The target was a DUF3467 domain-containing protein from the FCB group, possibly represented here by a single domain.

Target sequence: MIKTPPRINVRPEDADGVYSNIALVSFSRAEFVLDFARQMPGVPSASLKARIILSPHRVKALVAALESQVKVYESKYGKLEDNDPQGAIGFQNPPGLPPAEE

Starting minibinder sequence: GEVEVDLRGRDLEAEAPRIIEELVRAIRENKASVLRLVGEAEKKDGRKVTGPVAVVFDPNFSDEQLSNILRYALERLAELLQ

Structure prediction before any mutation:
């Protein structure tokens, strides 16, 4: 585990990060724009939490890094399935109705 | 899952409510968590501008929540096509 001090200054208001459950990706020739937004239950409108602007080369590198890290994550904790977004929580209120045939 | 919707040739501003209804339906029918919107515009100098917009979301959002997210995505697409 690496414990060296970072060379990036982290402001106190940034240290906790922001939760996001929506991502929007767009680009022009010069740049990619990543919009991260948060949608709360029971609220109709989402809030934009961060807009990150990256060069195309940086985005290409980011995609490779994300793919690599997801593979490591899956090797440790199991495969992520593209099915139920509640999968991390599981069925805490077990259904009495649905059959196991799914 | 993901779904791609081709909006080339559509008037995004005038048709926005209908397009949004179509997009929500496409999301539901495909059980999608990723949507790609494809648009195209031709500038006065003959140059064509295209810019897909990709949106990642929770497919269990309500229709109202999805509609608001999709309105934002259409506005982003329209800005890119200007």
């Amino acid at each position: 585990m690496i414990k060296t001090p970072p060379r990036i200054n982290v402001r106190p208001e940034d240290a906790d990060g922001v939760y996001s459950n929506i991502a929007l990706v767009s680009f022009s020739r010069a740049e990619f724009v990543l919009d991260f937004a948060r949608q709360m239950p029971g609220v109709p409108s989402a809030s934009l939490k961060a807009r990150i602007i990256l060069s195309p080369h940086r985005v290409k590198a980011l995609v490779a890094a994300l793919e690599s890290q997801v593979k490591v994550y899956e090797s440790k904790y199991g495969k992520l399935e593209d099915n139920d977004p509640q999968g991390a929580i599981g069925f805490q209120n077990p259904p009495g109705l649905p059959p196991a045939e799914e | 899952g993901e779904v791609e919707v081709d909006l080339r040739g559509r008037d995004l501003e005038a048709e926005a409510p209908r397009i949004i209804e179509e997009l929500v339906r496409a999301i539901r029918e495909n059980k999608a968590s990723v949507l790609r919107l494809v648009g195209e515009a031709e500038k006065k100098d003959g140059r064509k501008v295209t810019g897909p917009v990709a949106v990642v979301f929770d497919p269990n959002f309500s229709d109202e929540q999805l509609s608001n997210i999709l309105r934002y995505a259409l506005e982003r697409l329209a800005e890119l096509l200007q």

All structures and binding outcomes described here were computed, and none was measured experimentally.

The first design changed the binder's valine 56 to phenylalanine, tyrosine 72 to glutamine and leucine 80 to lysine. Val56, in the third strand, had paired with the backbone of target Ala23 and rested against it. In the second helix, Tyr72 had lain against target Leu24 and Asp35 and hydrogen-bonded to Asp35 and Arg51, while Leu80 had grazed target Ser26 and Phe27. The replacements made predicted binding much weaker than at the start. No reliable complex emerged, so the damage could not be localized.

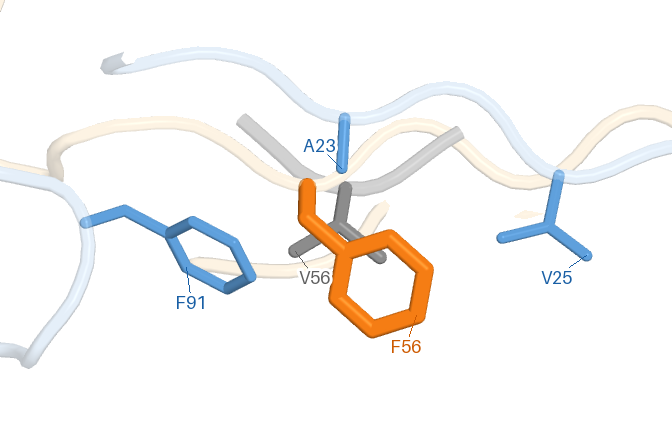
Valine 56 to phenylalanine near target Ala23 and Val25, with the old side chain gray, the new one orange and target residues blue. Each close-up shows one of several predicted models, with close polar atoms joined by dashes; a bond that most other predictions lack is treated as absent in the text.

The next design changed tyrosine 72 to phenylalanine and arginine 76 to glutamate. Arg76, one helical turn beyond Tyr72, had touched target Leu24 and hydrogen-bonded to Ser26, close to the like-charged Arg51. In short, binding was likely far worse. The binder could not be placed with confidence. Phenylalanine lacks the hydroxyl that bonded to target Asp35 and Arg51, a plausible cost, although the charge reversal could also have mattered.

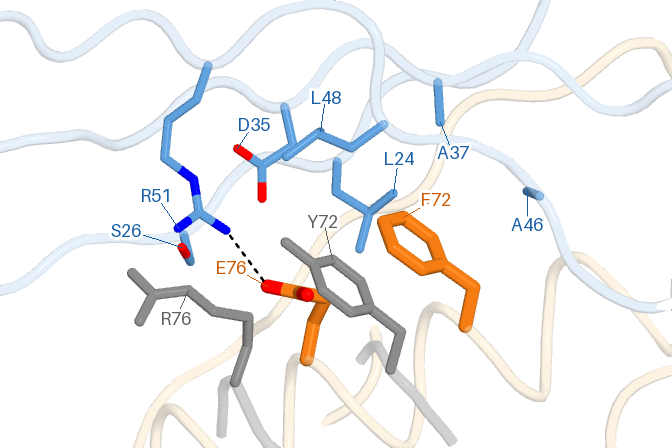
Tyrosine 72 to phenylalanine and arginine 76 to glutamate, near target Leu24, Ser26, Asp35 and Arg51.

Valine 56 to leucine, glutamine 65 to leucine and leucine 80 to isoleucine followed. Gln65, in the second helix, had lain against target Gln39 and Pro44 and hydrogen-bonded to the backbone of Met40 and Val43. Per the model, recognition was probably impaired. Leu56 kept its strand contacts, and Ile80 met target Ser26. Leu65 touched target Gln39, Pro44 and Ser45, but its nonpolar side chain could not bond to the loop backbone, a likely liability.

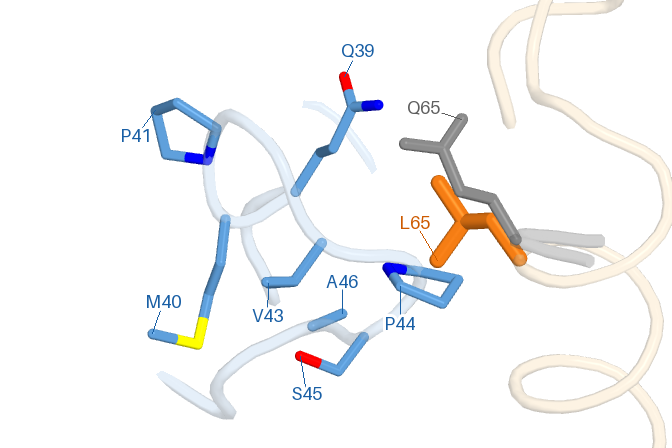
Glutamine 65 to leucine, near target Gln39, Met40, Val43 and Pro44.

Another design changed valine 38 to arginine, in the second strand, and asparagine 60 to lysine, in a loop. Val38 had made no persistent contact, and Asn60 had only brushed target Pro85. Predicted binding became stronger. Neither new residue engaged the target consistently, so the contacts did not explain the gain. This became the working design.

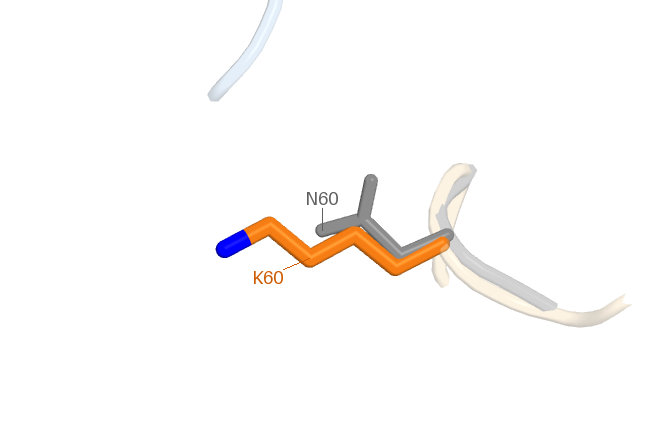
Asparagine 60 to lysine, with the old binder overlaid on the new pose and no target residue near enough to draw.

Lysine 31 to tyrosine, phenylalanine 61 to glutamine and alanine 73 to leucine were combined next. Loop residue Phe61 had rested on target Ile22 and Gln39, while Lys31 and Ala73 had skimmed target Asp84 and Leu24, respectively. The upshot was likely much worse binding than the working design's. No dependable arrangement was found. Losing the aromatic cover over target Ile22 may have contributed, as may the added bulk at the other positions.

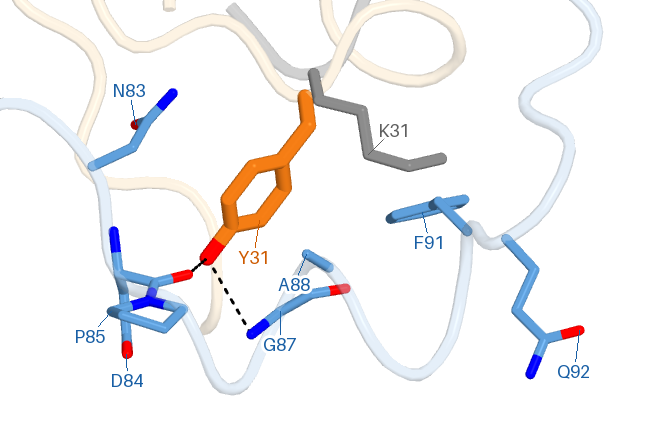
Lysine 31 to tyrosine, near target Asn83, Asp84 and Pro85.

The following design changed tyrosine 72 to aspartate and arginine 76 to valine, the residues bonded to target Asp35, Arg51 and Ser26. According to the model, recognition was probably severely impaired. The binding geometry was again unresolved. Aspartate would offer little cover for target Leu24 and put negative charge near Asp35, and valine could not hydrogen-bond to Ser26.

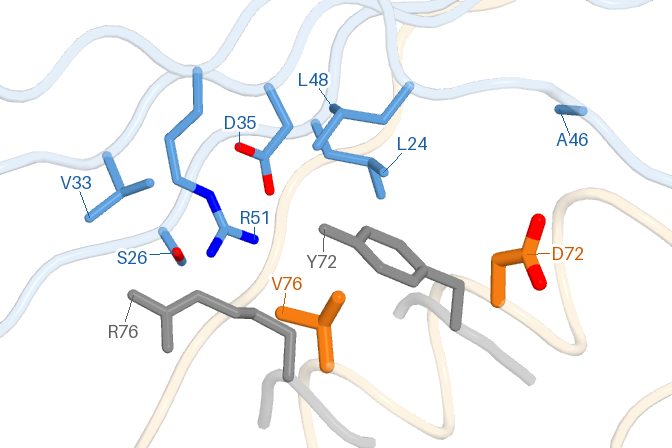
Tyrosine 72 to aspartate and arginine 76 to valine, near target Leu24, Ser26, Asp35 and Arg51.

Arginine 28 to asparagine was paired with leucine 80 to glutamine. Arg28, in the first helix, had no regular target partner, and Leu80 had lightly touched target Ser26 and Phe27. The pair made computed binding much weaker. Both positions kept their contact patterns. Binder Val56 lost its packing against target Ala23, while Phe61 reached target Asn21 and Gln65 regained a bond to target Met40. These small shifts did not account for so large a loss.

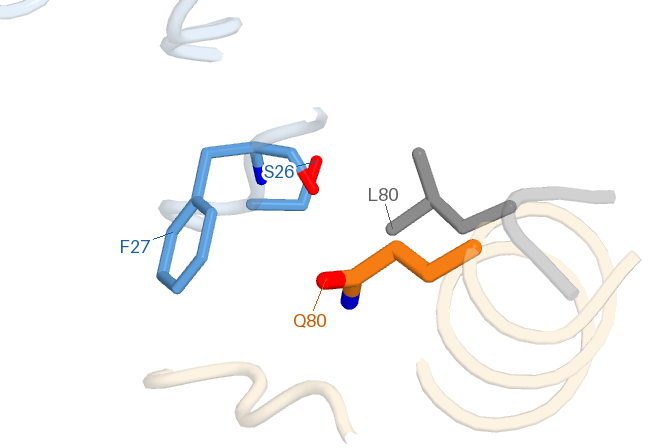
Leucine 80 to glutamine, near target Ser26 and Phe27.

Glutamate 29 to lysine came with glutamine 65 to tyrosine. Glu29 had stayed clear of the target, whereas Gln65 had contacted target Gln39 and Pro44 and bonded to the Val43 backbone. In brief, binding was likely far worse. Tyr65 retained target Gln39 and bonded to the Gly42 backbone instead, and binder Phe61 reached target Asn21. Both Tyr65 and binder Glu64 lost target Pro44, suggesting that the ring fitted this loop poorly.

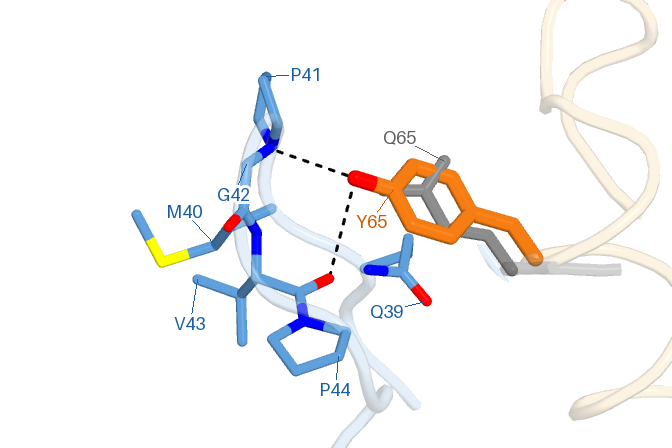
Glutamine 65 to tyrosine, near target Gln39, Gly42, Val43 and Pro44.

The next replacements were glutamate 13 to proline, in the first helix, and phenylalanine 57 to leucine and lysine 60 to arginine, both in a loop. Only Phe57 had touched the target, lightly, at Asn21. The model indicated that recognition was probably enhanced. Pro13 made no lasting contact, Leu57 still grazed target Asn21, and Arg60 hydrogen-bonded to the backbone of target Asp84. The reach of its guanidinium group may have helped, though this was not tested separately. All three entered the working design.

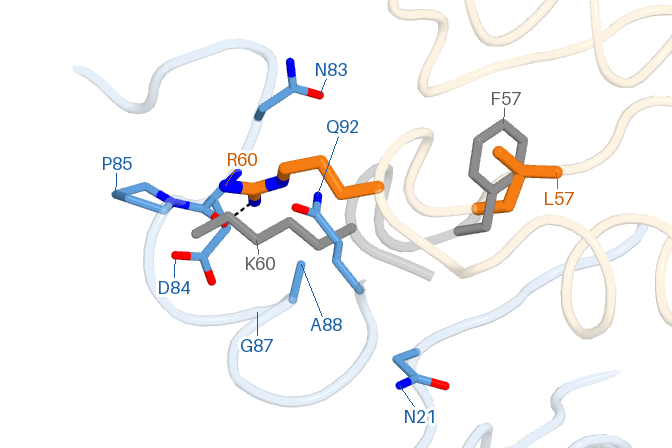
Lysine 60 to arginine and phenylalanine 57 to leucine, near target Asn21 and Asp84.

Lysine 31 to alanine, arginine 60 to glutamate and leucine 80 to tyrosine were then applied. Lys31 had no stable partner, Arg60 had bonded to target Asp84, and Leu80 had skimmed target Ser26 and Phe27. These made predicted binding weaker. Ala31 brushed target Asn83, Tyr80 lay against target Phe27 and Ser28, and binder Arg76 gained a salt bridge to target Asp35. Glu60 lost its bond, and placing an acid near the acidic target tail may have offset those gains.

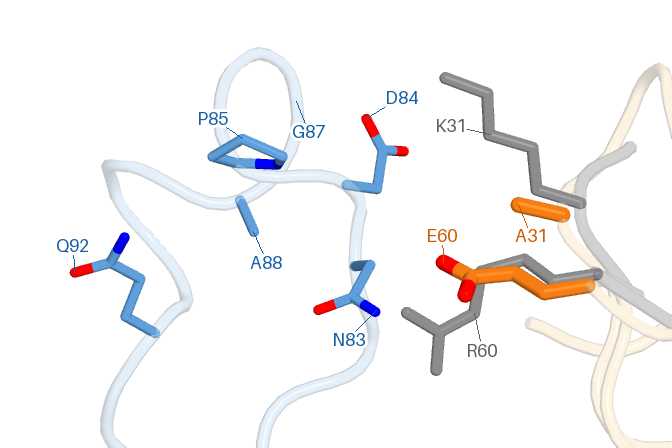
Arginine 60 to glutamate and lysine 31 to alanine, near target Asn83 and Asp84.

Another design changed phenylalanine 61 to isoleucine, alanine 73 to isoleucine and arginine 76 to glutamate. Phe61 had contacted target Ile22, Gln39 and Phe91, Ala73 had grazed target Leu24, and Arg76 had met target Leu24 and Ser26. The net result was likely far worse binding. The binder shifted: Ile61 disengaged, and Glu64 and Gln65 lost target Pro44. Ile73 settled against target Leu24, and binder Lys43 reached target Ser26 and Asp35. Glu76 formed a salt bridge with target Arg51 but sat near Asp35, apparently trading one repulsion for another.

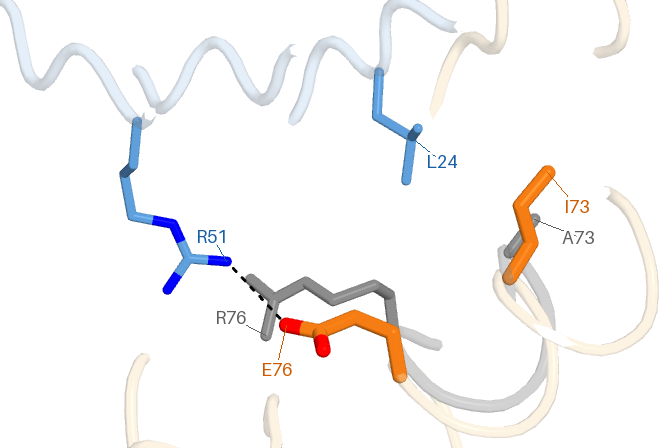
Arginine 76 to glutamate and alanine 73 to isoleucine near target Leu24 and Arg51, with the old binder overlaid on the new pose.

Serine 62 to histidine accompanied glutamine 65 to arginine. Loop residue Ser62 had no consistent partner, while Gln65 had held target Gln39, Val43 and Pro44. Per the model, recognition probably suffered greatly. His62 remained uninvolved. Arg65 touched target Gln39 and Pro41 but lost Val43 and Pro44, so a longer hydrogen-bond donor seemed unable to stand in for glutamine.

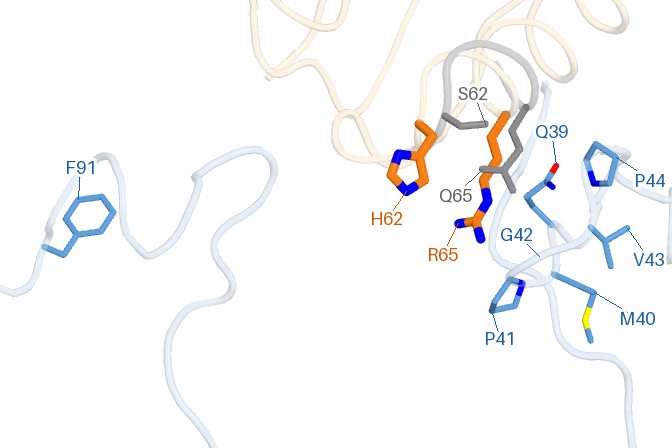
Glutamine 65 to arginine and serine 62 to histidine, near target Gln39, Pro41, Val43 and Pro44.

Alanine 54 to aspartate, proline 59 to arginine and glutamine 65 to leucine came next. Ala54 had paired with the backbone of target Val25, Pro59 had no regular contact, and Gln65 had bonded to target Val43. The set made modelled binding much weaker. Asp54 kept the pairing, Arg59 brushed target Asp82 and Asn83, and binder Ser33 bonded to target Asn83. Leu65 again packed without hydrogen-bonding, and aspartate, a poor strand former, may have added to the cost.

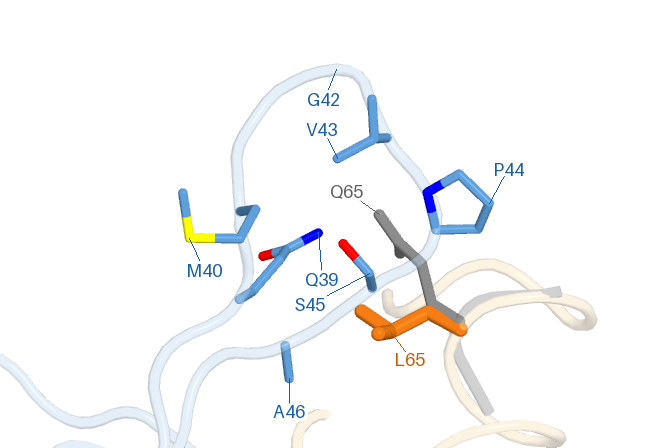
Glutamine 65 to leucine, near target Gln39, Val43, Pro44 and Ser45.

Serine 33 to aspartate was tested with glutamine 65 to isoleucine. Loop residue Ser33 had grazed target Asp82, and Gln65 had its usual contacts with the target loop. Put briefly, binding was likely much worse. Asp33 skimmed target Asn83, and Ile65 kept only target Gln39. Binder Glu64 lost target Pro44, and Tyr72 no longer packed against target Asp35, consistent with a loosened second helix.

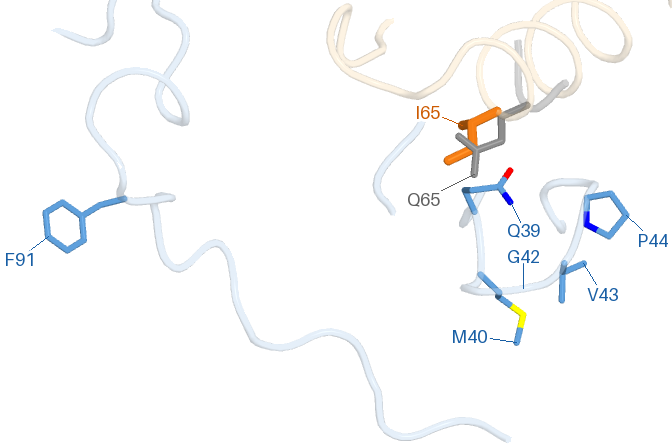
Glutamine 65 to isoleucine, near target Gln39, Val43 and Pro44.

The next design changed valine 3 to alanine, in the first strand, lysine 44 to proline, in a loop, and proline 52 to serine, in the third strand. Only Pro52 had engaged the target, at Phe27. By the model's account, recognition probably improved. Ser52 only lightly touched target Val25, Ser26 and Phe27, and the other new residues stayed out of contact. The contacts offered no explanation, though an effect on the binder's backbone was possible. This became the working design.

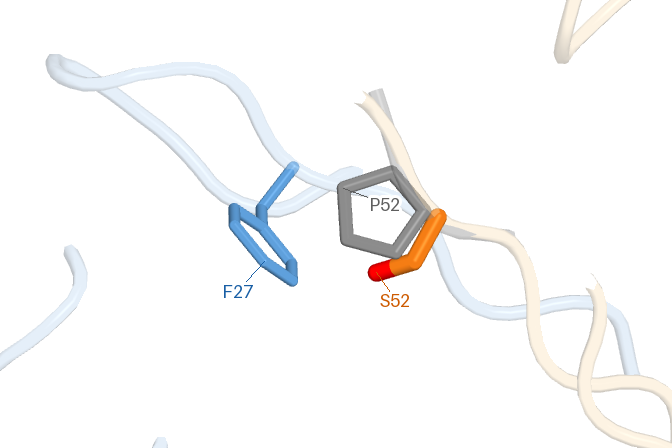
Proline 52 to serine, beside target Phe27.

Alanine 54 to valine was combined with phenylalanine 61 to glutamine. Ala54 had paired with target Val25, and Phe61 had covered target Ile22 and Gln39. Together they made predicted binding weaker. Val54 preserved the pairing, but Gln61 merely grazed target Gln39, and binder Arg76 lost its bond to target Ser26. Reduced hydrophobic contact with target Ile22 was a likely contributor.

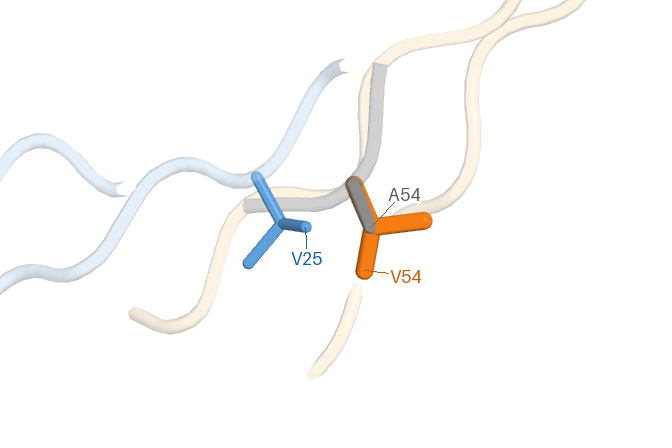
Alanine 54 to valine, beside target Val25.

Arginine 28 to lysine and glycine 51 to alanine altered first-helix and third-strand positions without sustained target contacts. In sum, binding was likely unchanged. Neither new residue engaged the target, as might be expected of such modest replacements, and they were not kept.

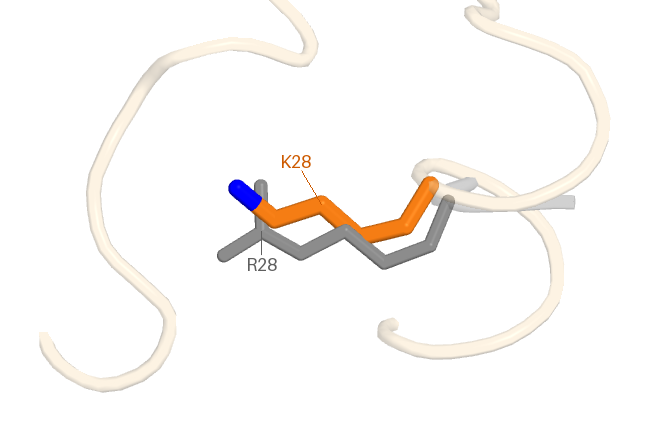
Arginine 28 to lysine, with no target residue near enough to draw.

Lysine 31 to asparagine, serine 33 to asparagine and arginine 36 to glutamate followed. The Lys31 backbone had bonded to target Asn83, Ser33 had brushed that residue, and second-strand Arg36 had no steady partner. Per the model, recognition was probably left intact. Asn31 lost the bond and Glu36 stayed uninvolved, while Asn33 touched target Asp82 and bonded to its backbone. Binder Arg60 regained target Asp84 and met Ala88, and Phe61 met target Phe91. These extra tail contacts brought no evident advantage, and the replacements were not kept.

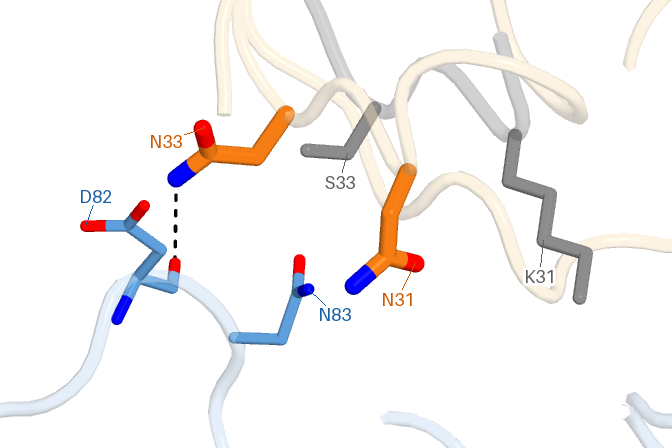
Lysine 31 to asparagine and serine 33 to asparagine, near target Asp82 and Asn83.

The best design overall carried valine 3 to alanine, glutamate 13 to proline, valine 38 to arginine, lysine 44 to proline, proline 52 to serine, phenylalanine 57 to leucine and asparagine 60 to arginine. It was predicted to bind far better than the start, with a confidently modelled interface.

Final sequence: GEAEVDLRGRDLPAEAPRIIEELVRAIRENKASVLRLRGEAEKPDGRKVTGSVAVVLDPRFSDEQLSNILRYALERLAELLQ

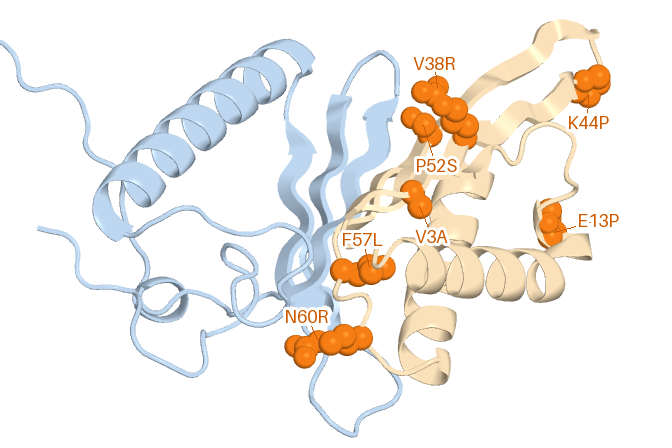
The final complex, with the target pale blue, the binder pale orange and side chains differing from the start as orange spheres.

For this target, the predictions favored a binder strand whose positions 54 and 56 paired with the backbone of target Val25 and Ala23, with valines 53 and 55 against target Leu24. They favored aromatic Phe61 and aliphatic Ile69 over target Ile22. Along the second helix, the preferred arrangement had Gln65 and Asn68 donating hydrogen bonds to the backbone of target Val43 and Pro44, Tyr72 covering target Leu24 while bonding to Asp35 and Arg51, and Arg76 reaching target Ser26. Positions 53, 55, 68 and 69 were never varied, so their roles rested on the modelled contacts alone.

The predictions argued against nonpolar or larger residues at binder position 65, loss of the ring at 61, and replacement of Tyr72, Arg76 or Leu80, although each was changed only alongside other positions. Additional contacts did not reliably help, and the predicted gains came from replacements at the edge of the interface or outside it that left this core in place.